Student: The target is a YopX protein domain-containing protein from unclassified Caudoviricetes, possibly just one domain of it: MNREIRFRAWCNDQKRMFTKVLLGNTSNPDSDDYTAHCIYRDNDWYHSDEHDSVEWLQFTNQTDINNKDIFDQDIVKLTFENAAWDEPVVYHEVVRFHKGMWMAGDKPLYRDEYAPYTVEVIGNIFESAELISDELASSGRFKLVDGE

The starting design is a 73-residue minibinder: SLNLDISASELLDELRENKTAAAVSYDENGDIDYVLAVALKEDGSILVYISDSDGDSEIKVFDTEDKLVDFLN

The predicted pose of the binder on its target:
């Protein structure tokens, strides 16, 4: 059984998501490239500049209902269906690692026969924040120190 | 207040142009404290998603740009 370790990189300066990346730490201090935070672009590998604002987004090792890989900070559509209901109940939640597990909002992120909902990747917070459900609009999860 | 990688004015310009904007906030050591994602919704409201490195998150909704600027400052 293999746990796959992969990342995406969102570059704030370029407003771009990069999917072919290398994230690691070299043990060779003689190299100018001591930290192996590299992004493949323009047919070459580039070391992430120490001044770059880059968000490294981990693969959750899970796929959605369409077999699309689910990454950290993805926006997922959760669909709850019940034969007693006229229509399904839908939420848009953000994928995050919290309390030792991958979560979609406050719910564990997983798909199995016991999951009460289906999961579909519909975007990510960097490119499609408008998809985040207004039903989660609250100040209840934490308070910013500077946002008093 | 947040120590953003861009000014509130720059964030508003991006929001007006693209309907979404992203920013990061730094702590006093220069490390990223928070990630912000901002969206202009179809009804004119402004959604802000904020998360920290522990995975704690918050959503705020503002009905005007002035209220968003007050929050950012």
């Amino acid at each position: 059984m293999n746990r796959e370790i992969r990342f995406r990189a969102w570059c704030n300066d370029q407003k771009r998501m990069f999917t072919k990346v290398l994230l690691g730490n070299t043990s060779n201090p003689d190299s100018d490239d001591y930290t192996a935070h590299c992004i493949y672009r323009d047919n070459d590998w580039y070391h992430s500049d120490e001044h770059d604002s880059v968000e490294w987004l981990q693969f959750t090792n899970q796929t959605d209902i369409n077999n699309k890989d689910i990454f950290d900070q993805d926006i997922v559509k959760l669909t709850f269906e019940n034969a007693a209901w006229d229509e399904p109940v839908v939420y848009h939640e953000v994928v995050r690692f919290h309390k030792g597990m991958w979560m979609a909002g406050d719910k564990p992120l997983y798909r199995d026969e016991y999951a009460p909902y289906t999961v579909e990747v519909i975007g990510n917070i960097f490119e499609s924040a408008e998809l985040i459900s207004d039903e989660l609009a609250s100040s209840g999860r934490f308070k910013l120190v500077d946002g008093e | 207040s947040l120590n953003l990688d861009i000014s509130a004015s720059e964030l508003l310009d991006e929001l007006r142009e693209n309907k979404t904007a992203a920013a990061v906030s730094y702590d006093e050591n220069g490390d990223i404290d928070y990630v912000l994602a901002v969206a202009l919704k179809e009804d004119g409201s402004i959604l802000v998603y904020i998360s920290d490195s522990d995975g704690d998150s918050e959503i705020k909704v503002f009905d005007t740009e002035d209220k968003l600027v007050d929050f950012l400052n």

How does it sit on the target?

Tutor: Every structure here, and every verdict on binding, is computed rather than measured. The binder mainly uses its strands. Its V35, A37 and A39 lie against target I125, F126, A129 and E130, while its L47, Y49 and I59 gather around target I132. Binder K41, G55 and D56 add hydrogen bonds, and E14, on the first helix, rests against target K15.

Student: Does V38P retain, exceed or fall short of the starting design's binding?

Tutor: It is predicted to fall short. Binder V38, in strand 2, only grazes target A129, yet the mutant cannot be placed with confidence. Proline lacks a backbone NH and restricts the chain's geometry, so it probably distorts a strand that carries several interface residues.

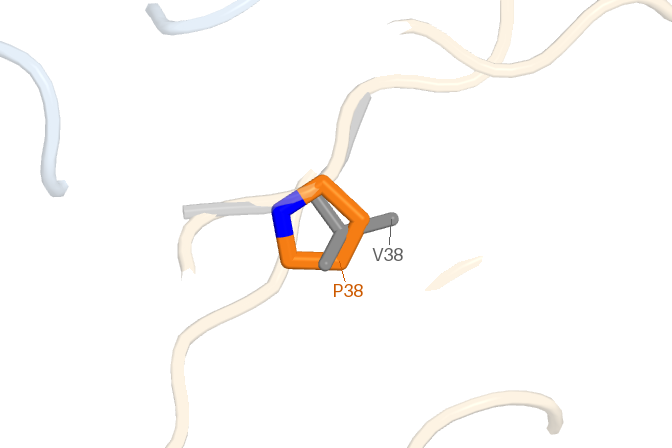
V38P overlaid on the earlier pose, with the old side chain gray and the new orange; target residues, blue in close-ups, are too distant to appear. Dashes in these pictures mark polar contacts in a single prediction; the text follows the consensus of the predictions, so the two can differ.

Student: True or false: Y49I binds about as well as the incumbent, our best design so far.

Tutor: False; it is predicted to bind worse. Binder Y49, in strand 3, nestles against target V94, I125 and I132. With isoleucine, no reliable pose emerges. A shorter, branched side chain may fail to span this patch, even though it is hydrophobic.

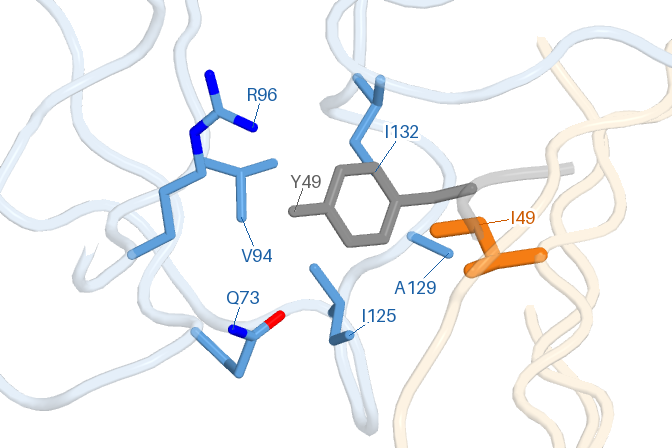
Y49I with target Q73, V94, R96, I125, A129 and I132.

Student: How would K41R change engagement with the target?

Tutor: It is expected to weaken it. Binder K41, in strand 2, hydrogen-bonds to the backbone of target E130 and I132, whereas the mutant's placement is uncertain. Arginine keeps the charge, but its broad, flat tip may fit those carbonyls less well.

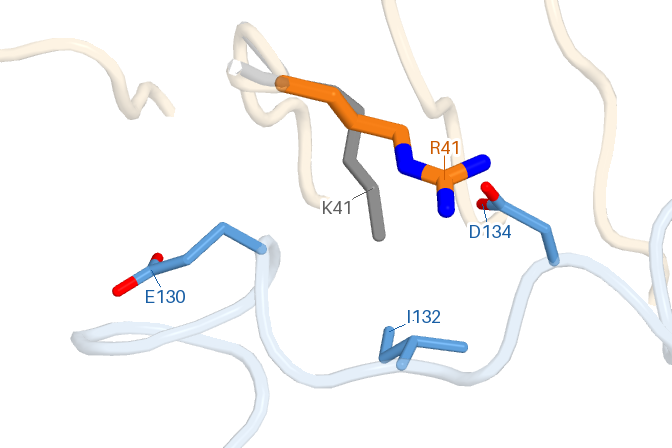
K41R overlaid on the earlier pose, with target E130, I132 and D134.

Student: After Y49W, how well does the binder bind?

Tutor: Less well than before, by prediction. Tyrosine's packing against target V94, I125 and I132 gives way to an unresolved pose. An aromatic ring alone seems insufficient, and tryptophan may be too bulky here.

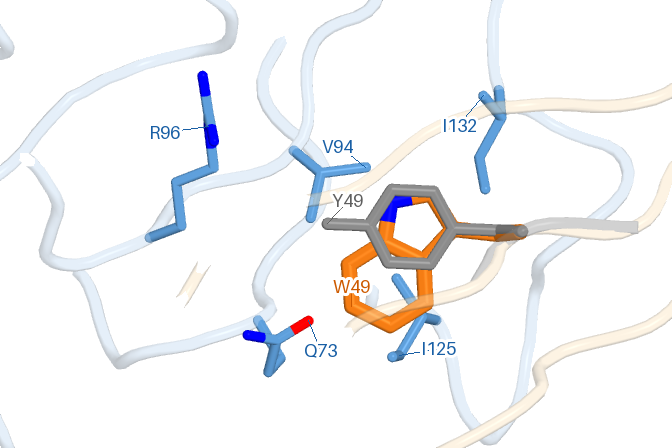
Y49W overlaid on the earlier pose, with target Q73, V94, R96, I125 and I132.

Student: Is D56L a gain, a loss or neutral?

Tutor: A predicted loss. Binder D56, in strand 4, hydrogen-bonds to target H98 and leans on F142. The mutant has no dependable pose. Leucine cannot make that bond, and any extra hydrophobic contact apparently does not compensate.

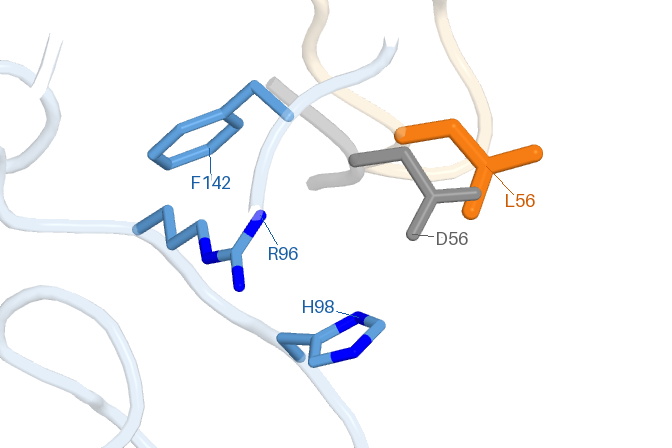
D56L with target R96, H98 and F142.

Student: Does A22S match the incumbent's binding, exceed it or fall short?

Tutor: It exceeds it in the prediction. Binder A22, in strand 1, only brushes target W10, N12, K15 and F126. S22 hydrogen-bonds to K15 through both backbone and side chain, so a small hydroxyl seems to suit this partly polar spot. Elsewhere, binder L2 and Y34 now meet target V145, and Y34 bonds to the backbone of target L144. A22S is carried forward.

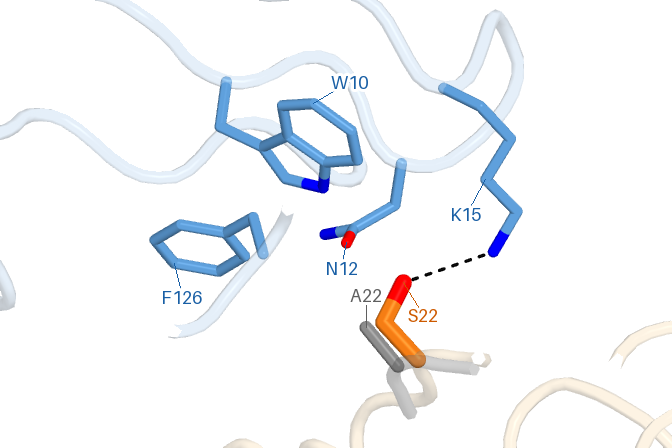
A22S with target W10, N12, K15 and F126.

Student: Suppose I claim that adding V35T leaves binding about equal. True or false?

Tutor: False; modelled binding is far better. Binder V35, in strand 2, lies against target E55 and F126 in the incumbent. Threonine keeps both contacts and adds a hydrogen bond to E55, plausibly because it preserves valine's shape while giving the carboxylate a partner. Binder D5 also bonds to target S53, and binder V24 and I50 meet target E55 and F142 respectively, though the recent L2 and Y34 contacts disappear. V35T is kept.

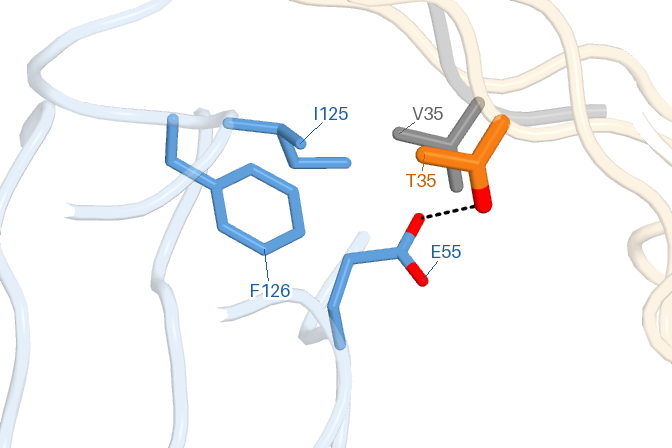
V35T with target E55, I125 and F126.

Student: What would Y26F do to engagement?

Tutor: It is predicted to weaken it. Binder Y26, in strand 1, hydrogen-bonds to target S53, while phenylalanine merely skims D52 and S53. Binder A39 also loses contact with target E130. The mutation removes only the hydroxyl, which suggests that its bond matters.

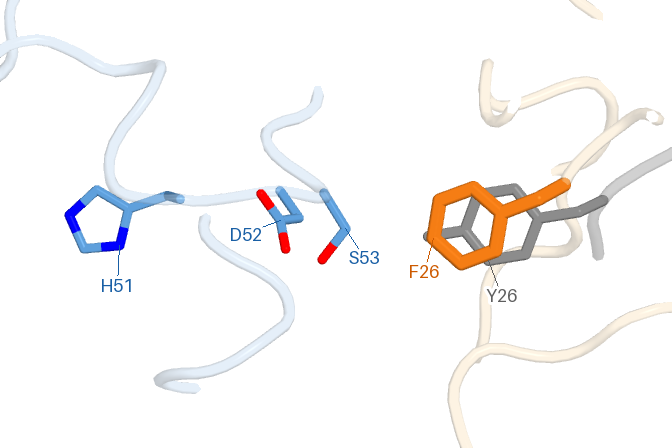
Y26F with target H51, D52 and S53.

Student: How well does the binder bind after V61R?

Tutor: Far less well, as computed. Binder V61, in strand 4, scarcely reaches target D134. Arginine forms a salt bridge with it and touches target L144, and new contacts appear elsewhere, including a bond from binder Y49 to target Q73. However, binder A39 parts from target A129 and E130, and binder L47 from D134. The long side chain may shift the binder, costing more than the salt bridge repays.

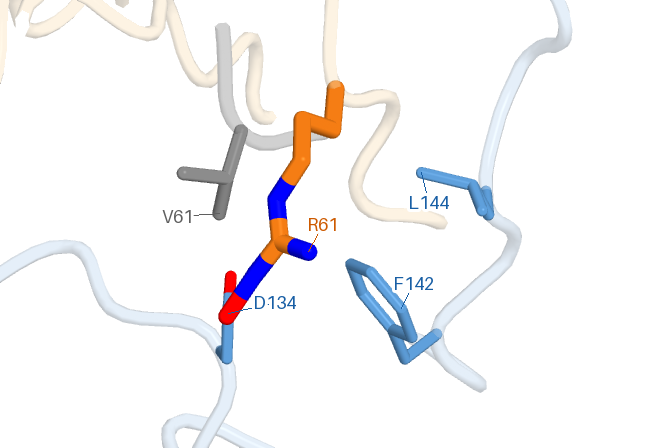
V61R with target D134, F142 and L144.

Student: Would you label A23N gain, loss or neutral?

Tutor: A large predicted loss. Binder A23, in strand 1, makes only glancing contact with target N12, and the mutant finds no convincing placement. That faint contact does not explain the result, though asparagine might crowd its neighbours or unsettle the strand.

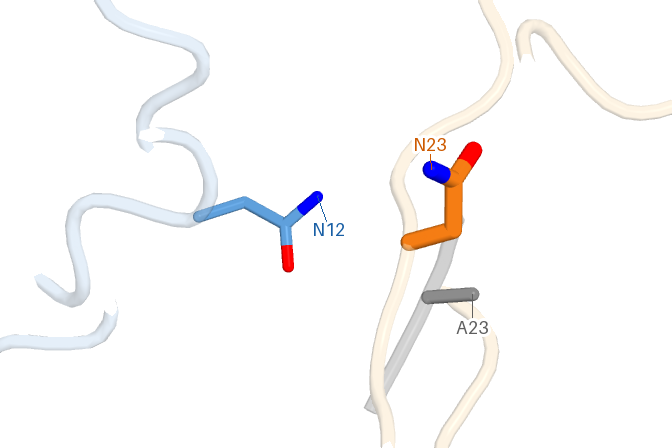
A23N with target N12.

Student: Does V61A retain the incumbent's binding, surpass it or fall short?

Tutor: It is predicted to fall far short. Valine's light touch on target D134 gives way to no lasting contact. Binder D56 regains a bond to target H98, but bonds from binder D5 to target S53 and from binder K41 to the target I132 backbone are lost. Since arginine also fares badly, valine's branched shape may support strand 4.

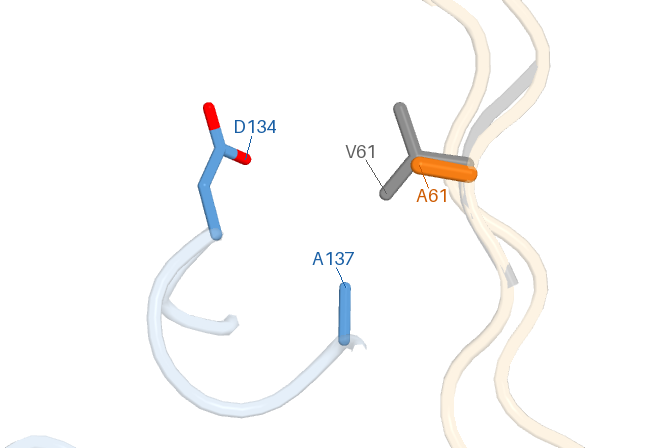
V61A with target D134 and A137.

Student: True or false: the Y49K mutant and the incumbent bind about equally.

Tutor: False; the mutant is expected to bind far worse. The ring that covers target V94, I125 and I132 is gone, and no trustworthy pose remains. Burying a charge there is probably costly. Together with isoleucine and tryptophan, this points to a specific fit for tyrosine.

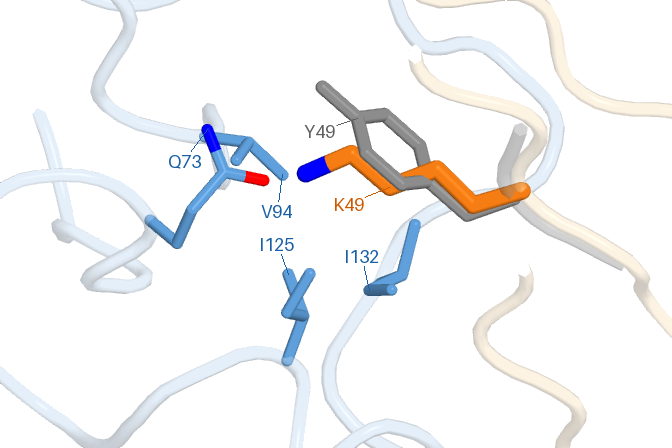
Y49K overlaid on the earlier pose, with target Q73, V94, I125 and I132.

Student: How would A39V alter engagement?

Tutor: It leaves predicted engagement about unchanged. Either residue in strand 2 rests against target A129 and E130, so there appears to be spare room. Binder K41 trades its bonds to the target E130 and I132 backbone for a salt bridge with D134. The incumbent keeps alanine.

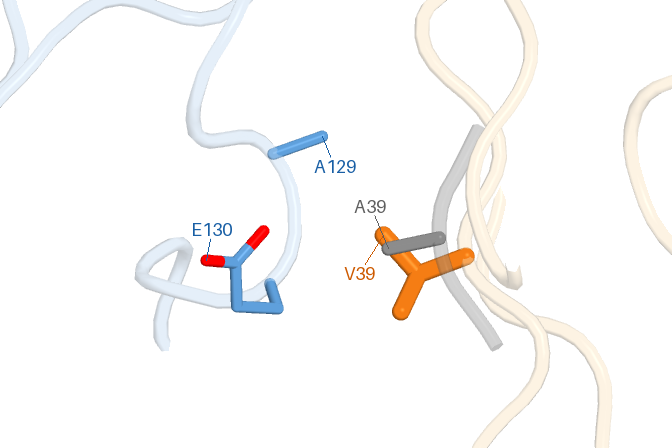
A39V with target A129 and E130.

Student: And after I32K, how well does it bind?

Tutor: Probably better than before, the prediction says. Binder I32, in a loop, hardly contacts target E55, whereas lysine makes a salt bridge with it. Its reach and positive charge seem to suit this acid, which also partners binder T35. Binder Y34 and E58 gain bonds to the target L144 backbone, and E58 meets target K143, while binder V24 leaves E55. I32K joins the incumbent.

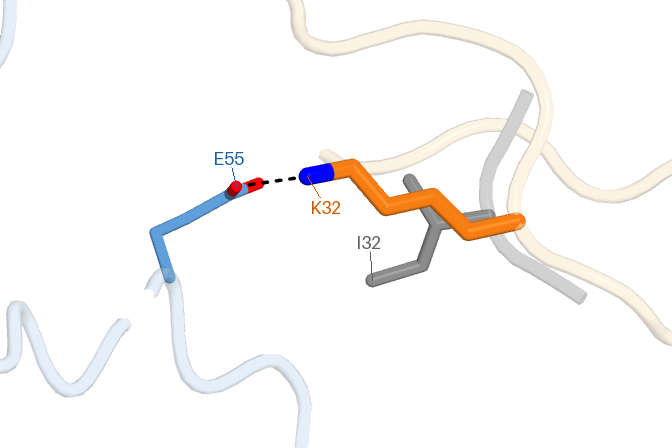
I32K with target E55.

Student: Gain, loss or neutral for K60R?

Tutor: Neutral, as modelled. Binder K60, in strand 4, lies against target F142, while arginine only brushes target A137 and D146. That lysine contact therefore seems dispensable, but with no clear advantage, the mutation is not adopted.

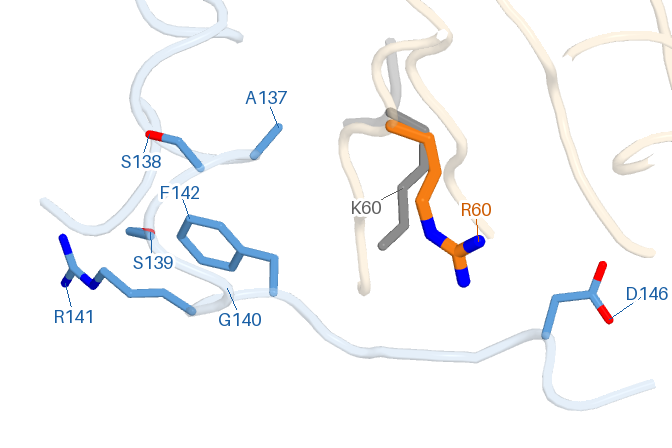
K60R with target A137 through F142, and D146.

Student: Does V61I retain, exceed or fall short of the incumbent's binding?

Tutor: It is predicted to retain it. Binder V61 now sits against target D134, and isoleucine does likewise, although binder I59 loses contact with target I132. Unlike alanine and arginine, isoleucine shares valine's beta branching, which may explain the tolerance. Valine stays.

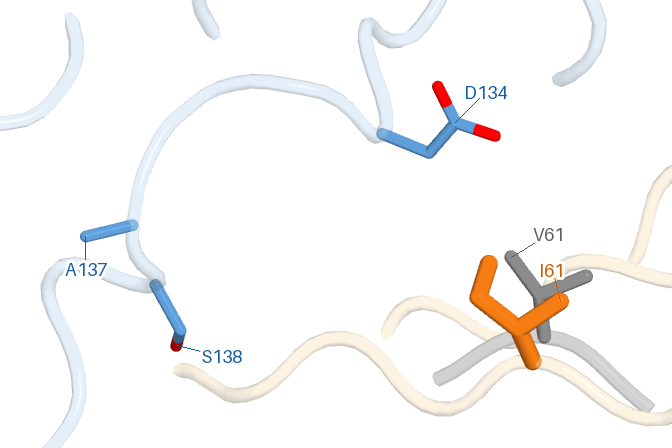
V61I with target D134, A137 and S138.

Student: Which design is best overall?

Tutor: It is A22S+V35T+I32K, predicted to bind far better than the start, with a confidently modelled interface: SLNLDISASELLDELRENKTASAVSYDENGDKDYTLAVALKEDGSILVYISDSDGDSEIKVFDTEDKLVDFLN

Some partners shift along the way. In this complex, binder S22 hydrogen-bonds to target W10 and N12, while binder E14 and K41 form salt bridges with target K15 and D134 respectively.

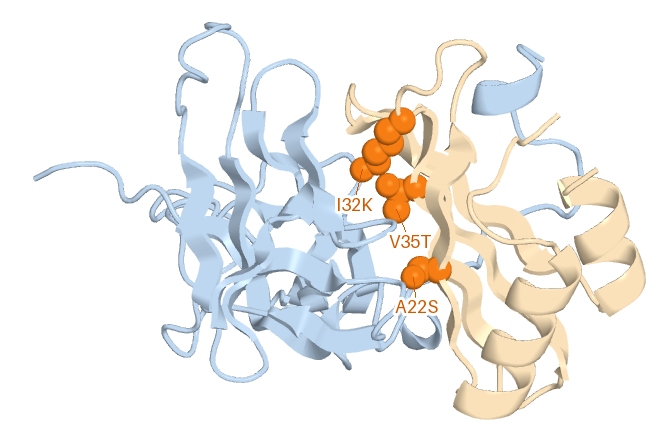
The final complex, with the target pale blue, the binder pale orange and the side chains from A22S+V35T+I32K as orange spheres.

Student: So what does this target want from a binder?

Tutor: The predictions favor a hydrophobic centre with well-placed polar partners around it. Binder Y49 covers target V94, I125 and I132, supported by binder A37, L47 and I59, while binder I50, E58 and F71 meet target F142. Target E55 is best served by threonine at binder position 35 and lysine at 32. The binder also does best with serine at 22, the tyrosine hydroxyl at 26, lysine at 41 and aspartate at 56. Position 61 suits valine or isoleucine, 39 accepts alanine or valine, and 60 takes lysine or arginine.

They disfavor proline at binder position 38, asparagine at 23, and isoleucine, tryptophan or lysine at 49. They also argue against removing the hydrogen-bonding groups at 26 and 56, putting arginine at 41, or using alanine or arginine at 61, even when the arginine brings a new salt bridge.